The binder covered a patch of strands, loops and a little helix on a nonstructural protein from unclassified Microviridae. This surface offered a tyrosine, a leucine and a phenylalanine among asparagines and charges of both signs.

Target sequence: MSLLLGLKCVRKFGPDPKQGFIVKQLTRDYVRVCFLTPNIKDLFGDPIRTYCNCAIDNLEIDYTSYVDIRAY

Starting design, a 92-residue minibinder: SESLLERIKRASRTLSALKEVIESYKRKVEAGEVKGSYEELFKKLAKLMEINDRYLASVEKVSKKEVDELEEKIEALANVVFEYIEKQEEAQ

The predicted pose of the binder on its target:
């Protein structure tokens, strides 16, 4: 069980969007993050999703804010 | 804001963590638990580590653009590594 799953985070560098949430623990030092573009939607009204395998050291993690990740 | 030196040091830690990922995969291949190769992954990693080490040795000679490019290459390599390893593990 990963204590980081669902936590919101901001990557320290990289392209926009930089805000996302952790969807998978890959290793001790790496997680998969789903980045959402809240102001940009696809043709069906859904946020654009992009995924990145990010080093935890490159993330600012919000340990107080969880997202329900079952649909991601 | 974060200095170029701090960014280069973080890159070094990130590369070390990625090396551990590839080493773990190598152990699984050598144990016969998965099929695949790891030599090209280590070669790509070594090139970025060499660049990172060179930047650490002479931070005053390194531009923001060079650090930006190194960070982008490290991220791209991490994605290649995890996608490759996951594909090999799924094939089992």
């Amino acid at each position: 069980m990963s204590l980081l799953l669902g936590l919101k985070c901001v990557r320290k560098f990289g392209p926009d969007p930089k805000q996302g949430f952790i969807v998978k623990q890959l290793t001790r030092d790496y997680v998969r993050v789903c980045f959402l573009t809240p102001n940009i939607k696809d043709l069906f009204g859904d946020p654009i999703r992009t995924y990145c395998n990010c080093a935890i050291d490159n993330l600012e993690i919000d340990y107080t804010s969880y997202v329900d990740i079952r649909a991601y | 804001s974060e200095s170029l030196l701090e960014r280069i040091k973080r890159a070094s830690r990130t590369l070390s963590a990625l090396k551990e990922v590839i080493e773990s995969y190598k152990r699984k291949v050598e144990a016969g638990e998965v099929k695949g190769s790891y030599e090209e992954l280590f070669k790509k990693l070594a090139k970025l580590m060499e660049i990172n080490d060179r930047y650490l040795a002479s931070v005053e000679k390194v531009s923001k653009k060079e650090v930006d490019e190194l960070e982008e290459k490290i991220e791209a390599l991490a994605n290649v590594v995890f996608e490759y390893i996951e594909k090999q593990e799924e094939a089992q």

The binder met the target with helices 1 and 3. Every structure and binding outcome here came from prediction, and nothing was measured.

## Mutant 1: R13Y, E71F

With R13Y and E71F, the binder was predicted to bind far more weakly than the starting design. R13 on helix 1 had formed a salt bridge with target D57, while E71 on helix 3 had rested against target F13. The mutant could not be placed reliably. Losing the bridge was a plausible cause, but neither swap was tried alone.

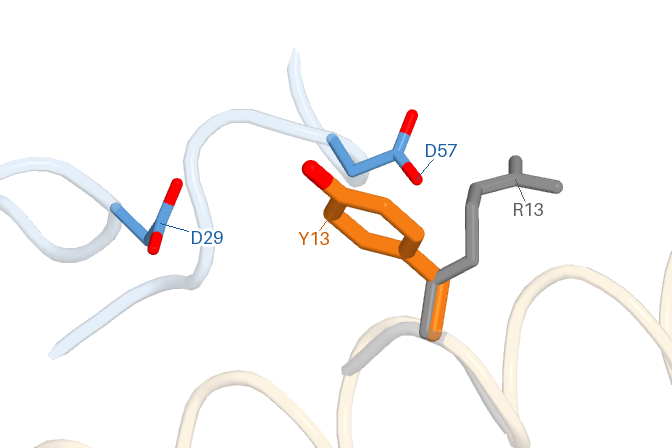
R13Y overlaid on the earlier pose, with the old side chain gray, the new one orange, and target D29 and D57 blue. The close-ups each come from a single predicted structure, whose polar contacts are dashed; the discussion ignores those that don't recur across predictions.

## Mutant 2: R10H, F82A

Predicted binding fell steeply with R10H and F82A. Binder R10 had hydrogen-bonded to target N58, and binder F82 had covered target L26, T27, Y30 and N53. No trustworthy pose emerged, perhaps because the shorter side chains gave up contact on both helices.

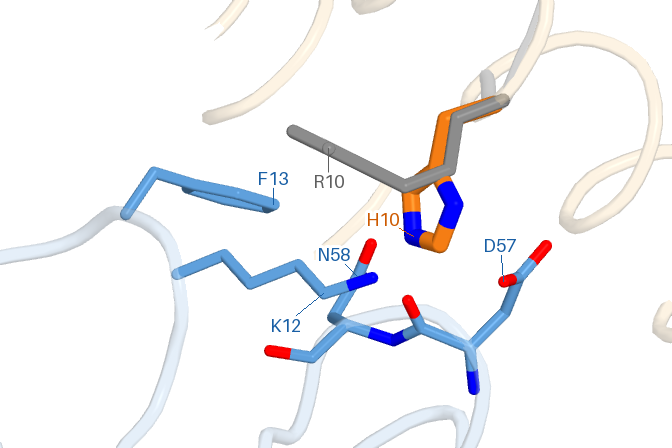
R10H superimposed on the earlier pose, near target K12, F13, D57 and N58.

## Mutant 3: E86W

The E86W mutant was predicted to bind more weakly. E86, late in helix 3, had paired with target R32. The tryptophan's position was uncertain, but a neutral ring could not have supplied that salt bridge.

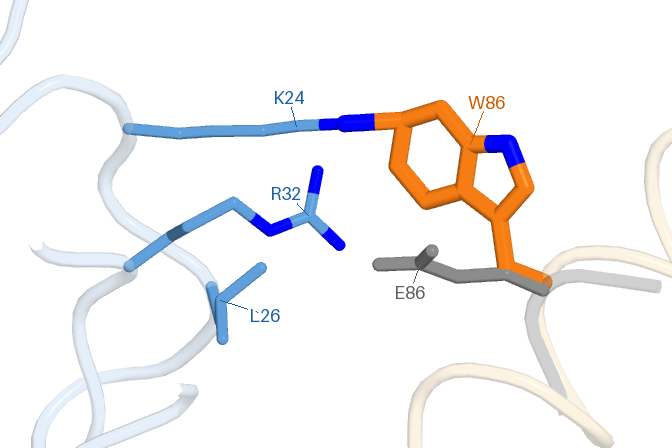
E86W beside target K24, L26 and R32.

## Mutant 4: L18F, V21A

Together, L18F and V21A made predicted binding much weaker. On helix 1, L18 had leaned on target Y30, while V21 had only grazed target T27 and Y30. The swaps redistributed bulk around the tyrosine and may have spoiled the fit, though no dependable pose showed how.

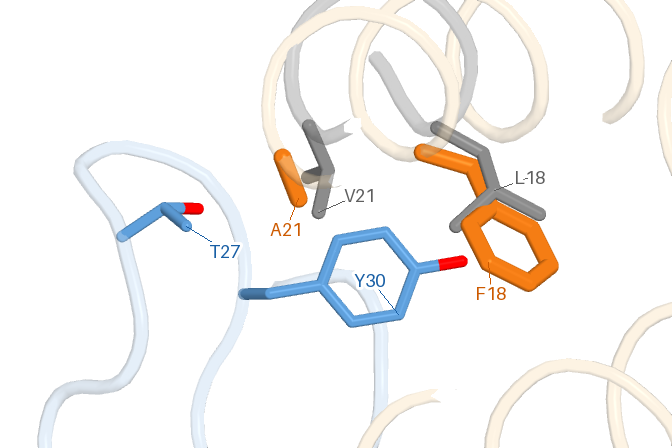
L18F and V21A with target T27 and Y30.

## Mutant 5: E71D, E86Q

A binder carrying E71D and E86Q was predicted to bind more weakly. The first swap shortened the side chain touching target F13, and the second neutralized the partner of target R32. With the docking unresolved, either could have been responsible.

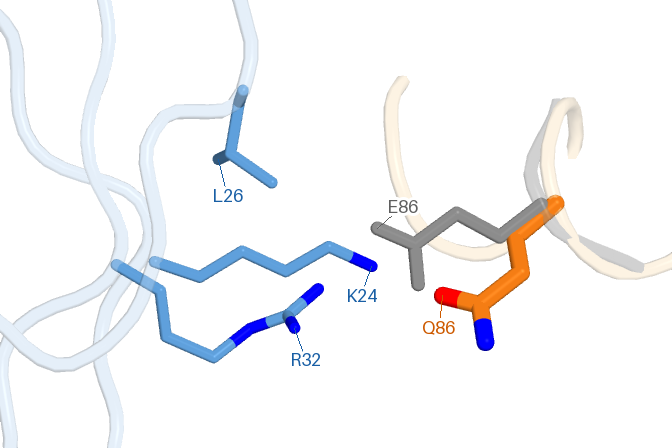
E86Q near target K24, L26 and R32.

## Mutant 6: T14L

T14L alone weakened predicted binding greatly. The small, polar threonine on helix 1 had sat against target A55. Leucine may have been too bulky or too greasy for this spot, although its contacts could not be established.

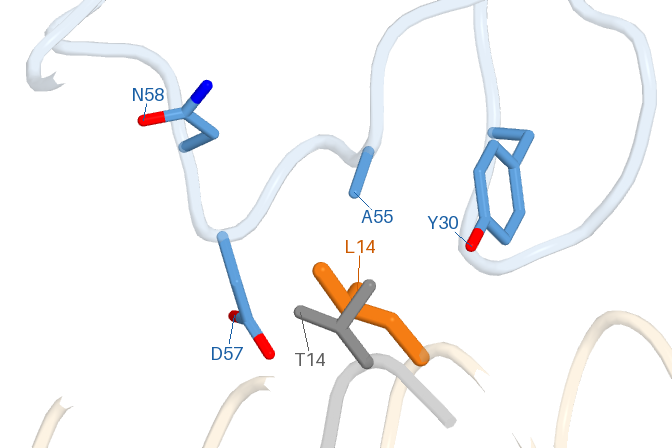
T14L among target Y30, A55, D57 and N58.

## Mutant 7: L18F

On its own, L18F gave a mutant predicted to bind far more weakly, so this swap did not need V21A to do harm. No reliable complex resulted. The space against target Y30 probably suited a branched leucine better than a broad, rigid ring.

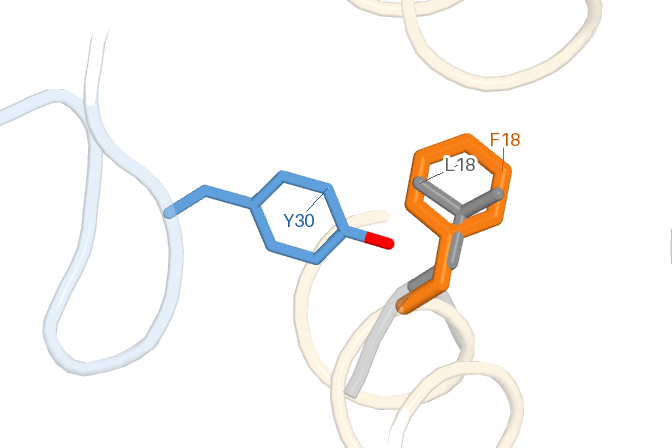
L18F next to target Y30.

## Mutant 8: F82N, E86D

Combining F82N with E86D brought a large drop in predicted binding. Asparagine replaced the binder's hydrophobic ring beside target L26 and Y30, while aspartate kept the charge facing target R32 but shortened its reach. Both were plausible liabilities, and the mutant's placement remained unsettled.

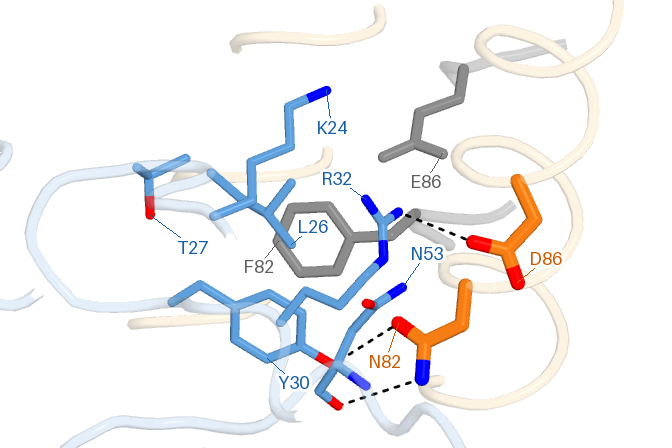
F82N and E86D with target K24, L26, T27, Y30, R32 and N53.

## Mutant 9: M49Q

The M49Q mutant was predicted to bind more tightly and replaced the starting design as the running best. Position 49 lay on helix 2, where neither methionine nor glutamine touched the target consistently. The contacts did not explain the gain.

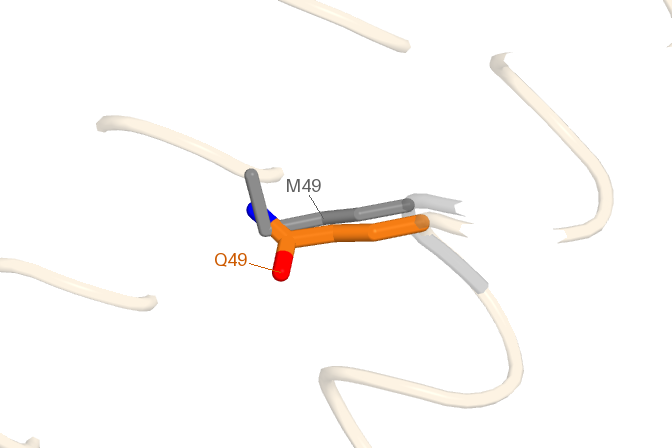
M49Q, with no target residue close enough to draw.

## Mutant 10: E86Y

Adding E86Y gave weaker predicted binding. In the running best, binder E86 formed salt bridges with target K24 and R32. Tyrosine lay against K24 and hydrogen-bonded to it, but the bridges were gone. As with tryptophan, an aromatic ring seemed a poor substitute for negative charge.

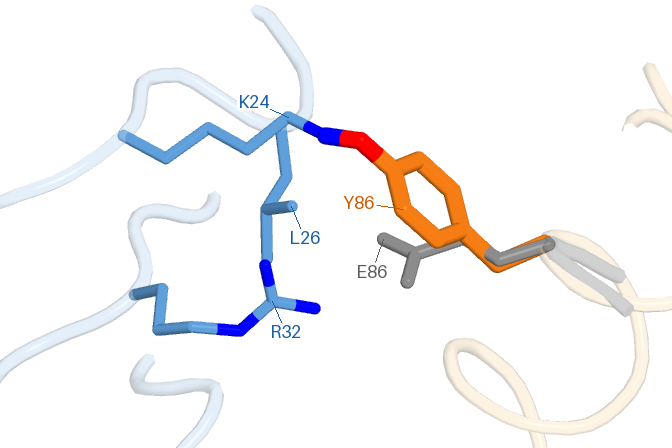
E86Y facing target K24, L26 and R32.

## Mutant 11: E2Y, E20Q

After E2Y and E20Q, the binder was predicted to bind much more weakly. E2, in a loop, had only brushed target K12. E20 on helix 1 had bridged to target R28 while lying near the like-charged D29. No firm pose was found, but losing that attraction may have outweighed any relief from repulsion.

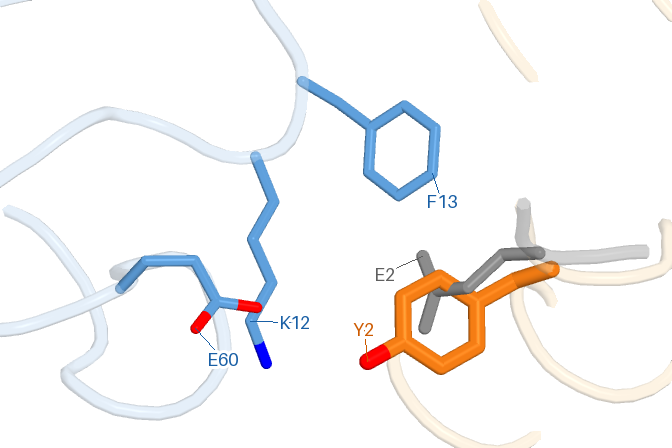
E2Y near target K12, F13 and E60.

## Mutant 12: T14K, A17E

T14K with A17E sharply reduced predicted binding. Binder T14 had touched target A55 and shared a backbone hydrogen bond with Y30, and binder A17 had nestled against target D29 and Y30. The new arrangement was uncertain. Long side chains could have crowded this close approach, and glutamate could have repelled D29.

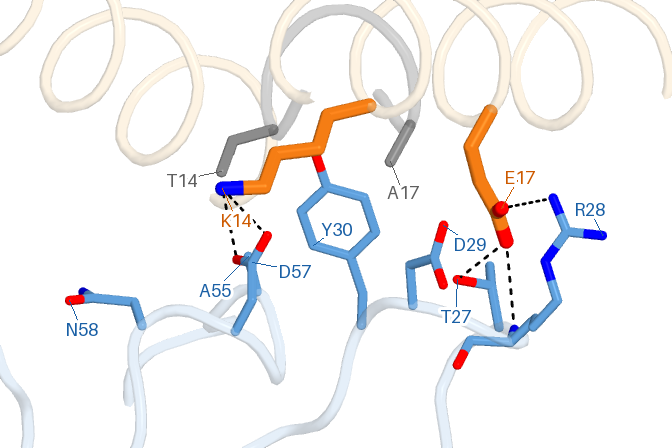
A17E and T14K with target residues including D29, Y30, A55 and D57.

## Mutant 13: T14N, E75Q

With T14N and E75Q, the binder was predicted to bind more tightly, and both swaps joined M49Q in the running best. Binder N14 kept threonine's contacts with target Y30 and A55 and added a hydrogen bond to target N58. On helix 3, Q75 gave up glutamate's salt bridge with target R11, stayed against target C52 and hydrogen-bonded to the backbone of target N53.

Elsewhere, binder R10 stopped packing against N58, and binder N79 lost a hydrogen bond to N53. Amides can both donate and accept hydrogen bonds, which may have suited these polar partners enough to repay the losses. Neither swap could be credited separately.

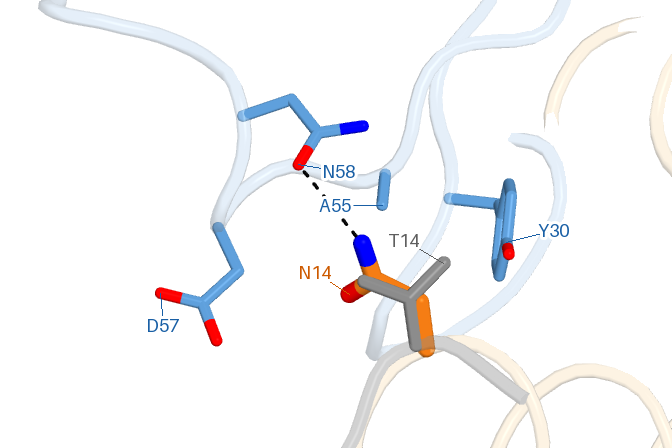
T14N among target Y30, A55, D57 and N58.

## Mutant 14: L18K, E71D

L18K and E71D left predicted binding far weaker. Lysine put a charge where leucine had met the ring of target Y30, and aspartate offered less reach toward target F13. Burying that charge would probably have been costly, but there was no credible pose to confirm it.

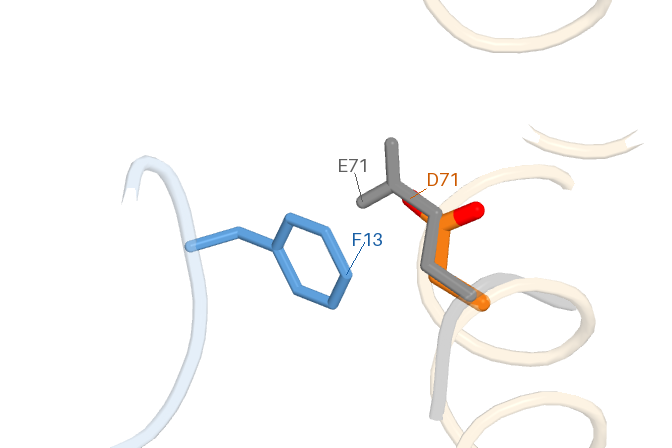
E71D overlaid on the earlier pose, beside target F13.

## Mutant 15: E83K

The E83K mutant was predicted to bind about as tightly as the running best, and the swap was not kept. Both glutamate and lysine merely skimmed target N53 from helix 3, which may explain why reversing the charge mattered so little.

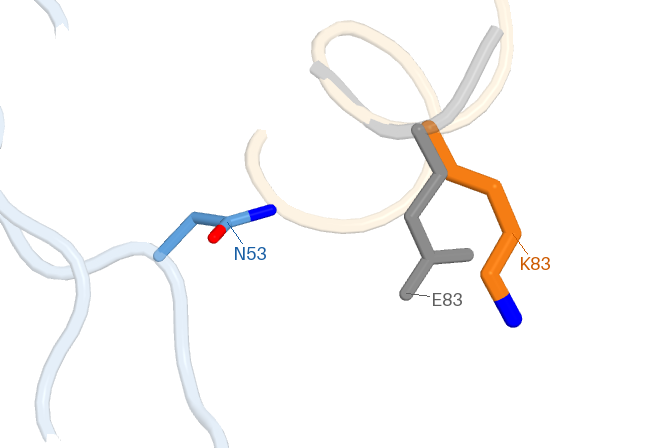
E83K beside target N53.

## Mutant 16: F82L, E83D

Predicted binding tightened with F82L and E83D, and both were carried forward. Binder L82 retained contact with target L26, Y30 and N53 but released T27. Binder D83, though shorter than the glutamate it replaced, formed a salt bridge with target R32 and a hydrogen bond to N53.

Binder V21 now rested on target T27 and binder E90 paired with target K24, while binder N14 lost touch with target A55. This suggested that the helices had settled a little differently, favoring charge pairing along helix 3, although the share of each swap was unknown.

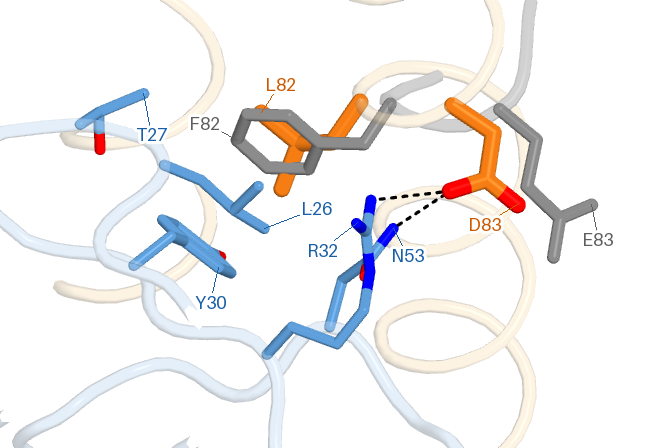
F82L and E83D with target L26, T27, Y30, R32 and N53.

## Mutant 17: N14D

With N14D alone, the binder was predicted to bind far more weakly. Asparagine had made a backbone hydrogen bond with target Y30 and a further bond to target N58. Aspartate, though similar in size, lacked the amide donor and brought negative charge near target D57. That pointed to chemistry rather than bulk, although the pose was unreliable.

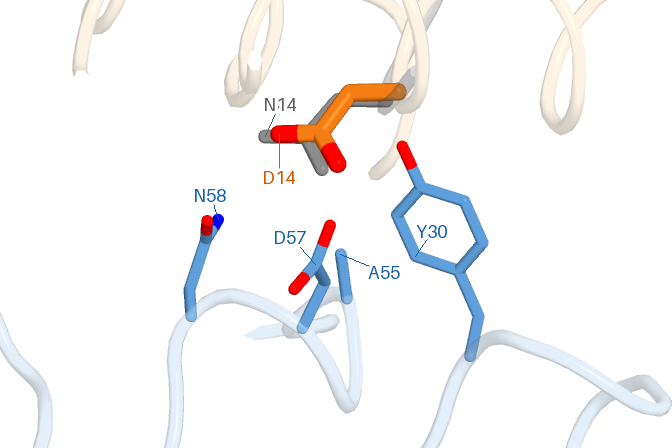
N14D superimposed on the earlier pose, with target Y30, A55, D57 and N58.

## Mutant 18: N14H, N79H

The swaps N14H and N79H caused a large loss of predicted binding. Binder N14 had engaged target Y30 and N58, and N79 on helix 3 had hydrogen-bonded with the backbone of target N53. The histidines could not be located with confidence, and their rings may have failed to match the amides' geometry.

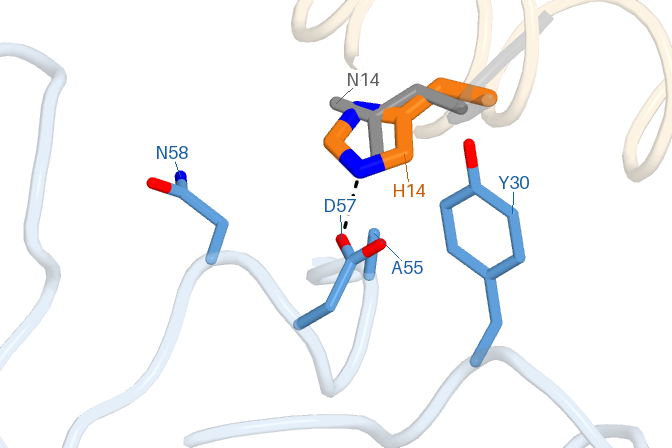
N14H near target Y30, A55, D57 and N58.

## Mutant 19: R10Q, R13I

The mutant bearing R10Q and R13I was predicted to bind much more weakly. Despite the nearby positive charge of target K12, binder R10 had lain against target F13 and D57 and hydrogen-bonded to N58. Binder R13 had formed a salt bridge with D57. No convincing complex remained, suggesting that the length or charge of one or both arginines mattered.

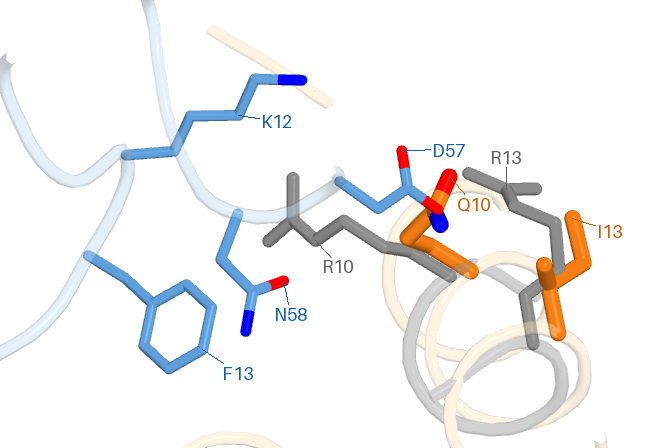
R10Q and R13I overlaid on the earlier pose, with target K12, F13, D57 and N58.

## The resulting design

The best design overall was mutant 16, which carried T14N, M49Q, E75Q, F82L and E83D. It was predicted to bind far more tightly than the starting design, with a confidently modelled interface.

Final sequence: SESLLERIKRASRNLSALKEVIESYKRKVEAGEVKGSYEELFKKLAKLQEINDRYLASVEKVSKKEVDELEEKIQALANVVLDYIEKQEEAQ

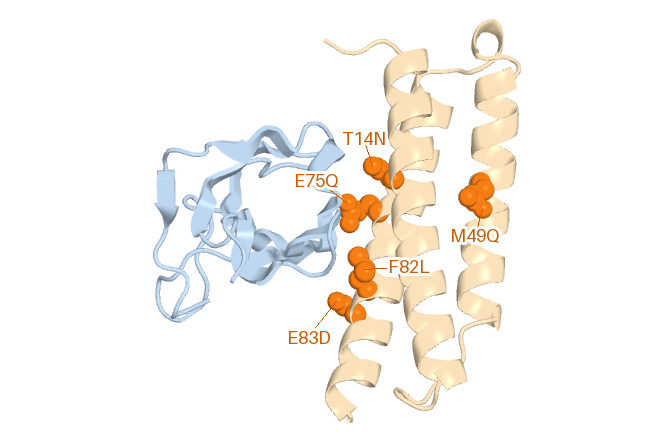
The whole final complex, with the target pale blue, the binder pale orange and the side chains that differ from the start as orange spheres.

## What the target wanted

The predictions favored modest hydrophobic side chains around target Y30: binder A17, L18, A78 and L82, with V21 against neighboring target T27. Phenylalanine at binder position 18 was strongly disfavored. Charges at 17 or 18, and alanine or asparagine at 82, also fared badly, though only tested in pairs.

Small, neutral, polar residues suited binder position 14, where asparagine reached target N58 and both leucine and aspartate were swaps to avoid. Amides at binder positions 75 and 79 served the backbone of target N53.

Around this center, the predictions favored complementary charges: binder R10 and R13 near target D57, binder E20 opposite target R28, and binder D83, E86 and E90 facing target K24 and R32. The clearest evidence came from position 86, where the predictions favored keeping the acid and avoiding aromatic replacements.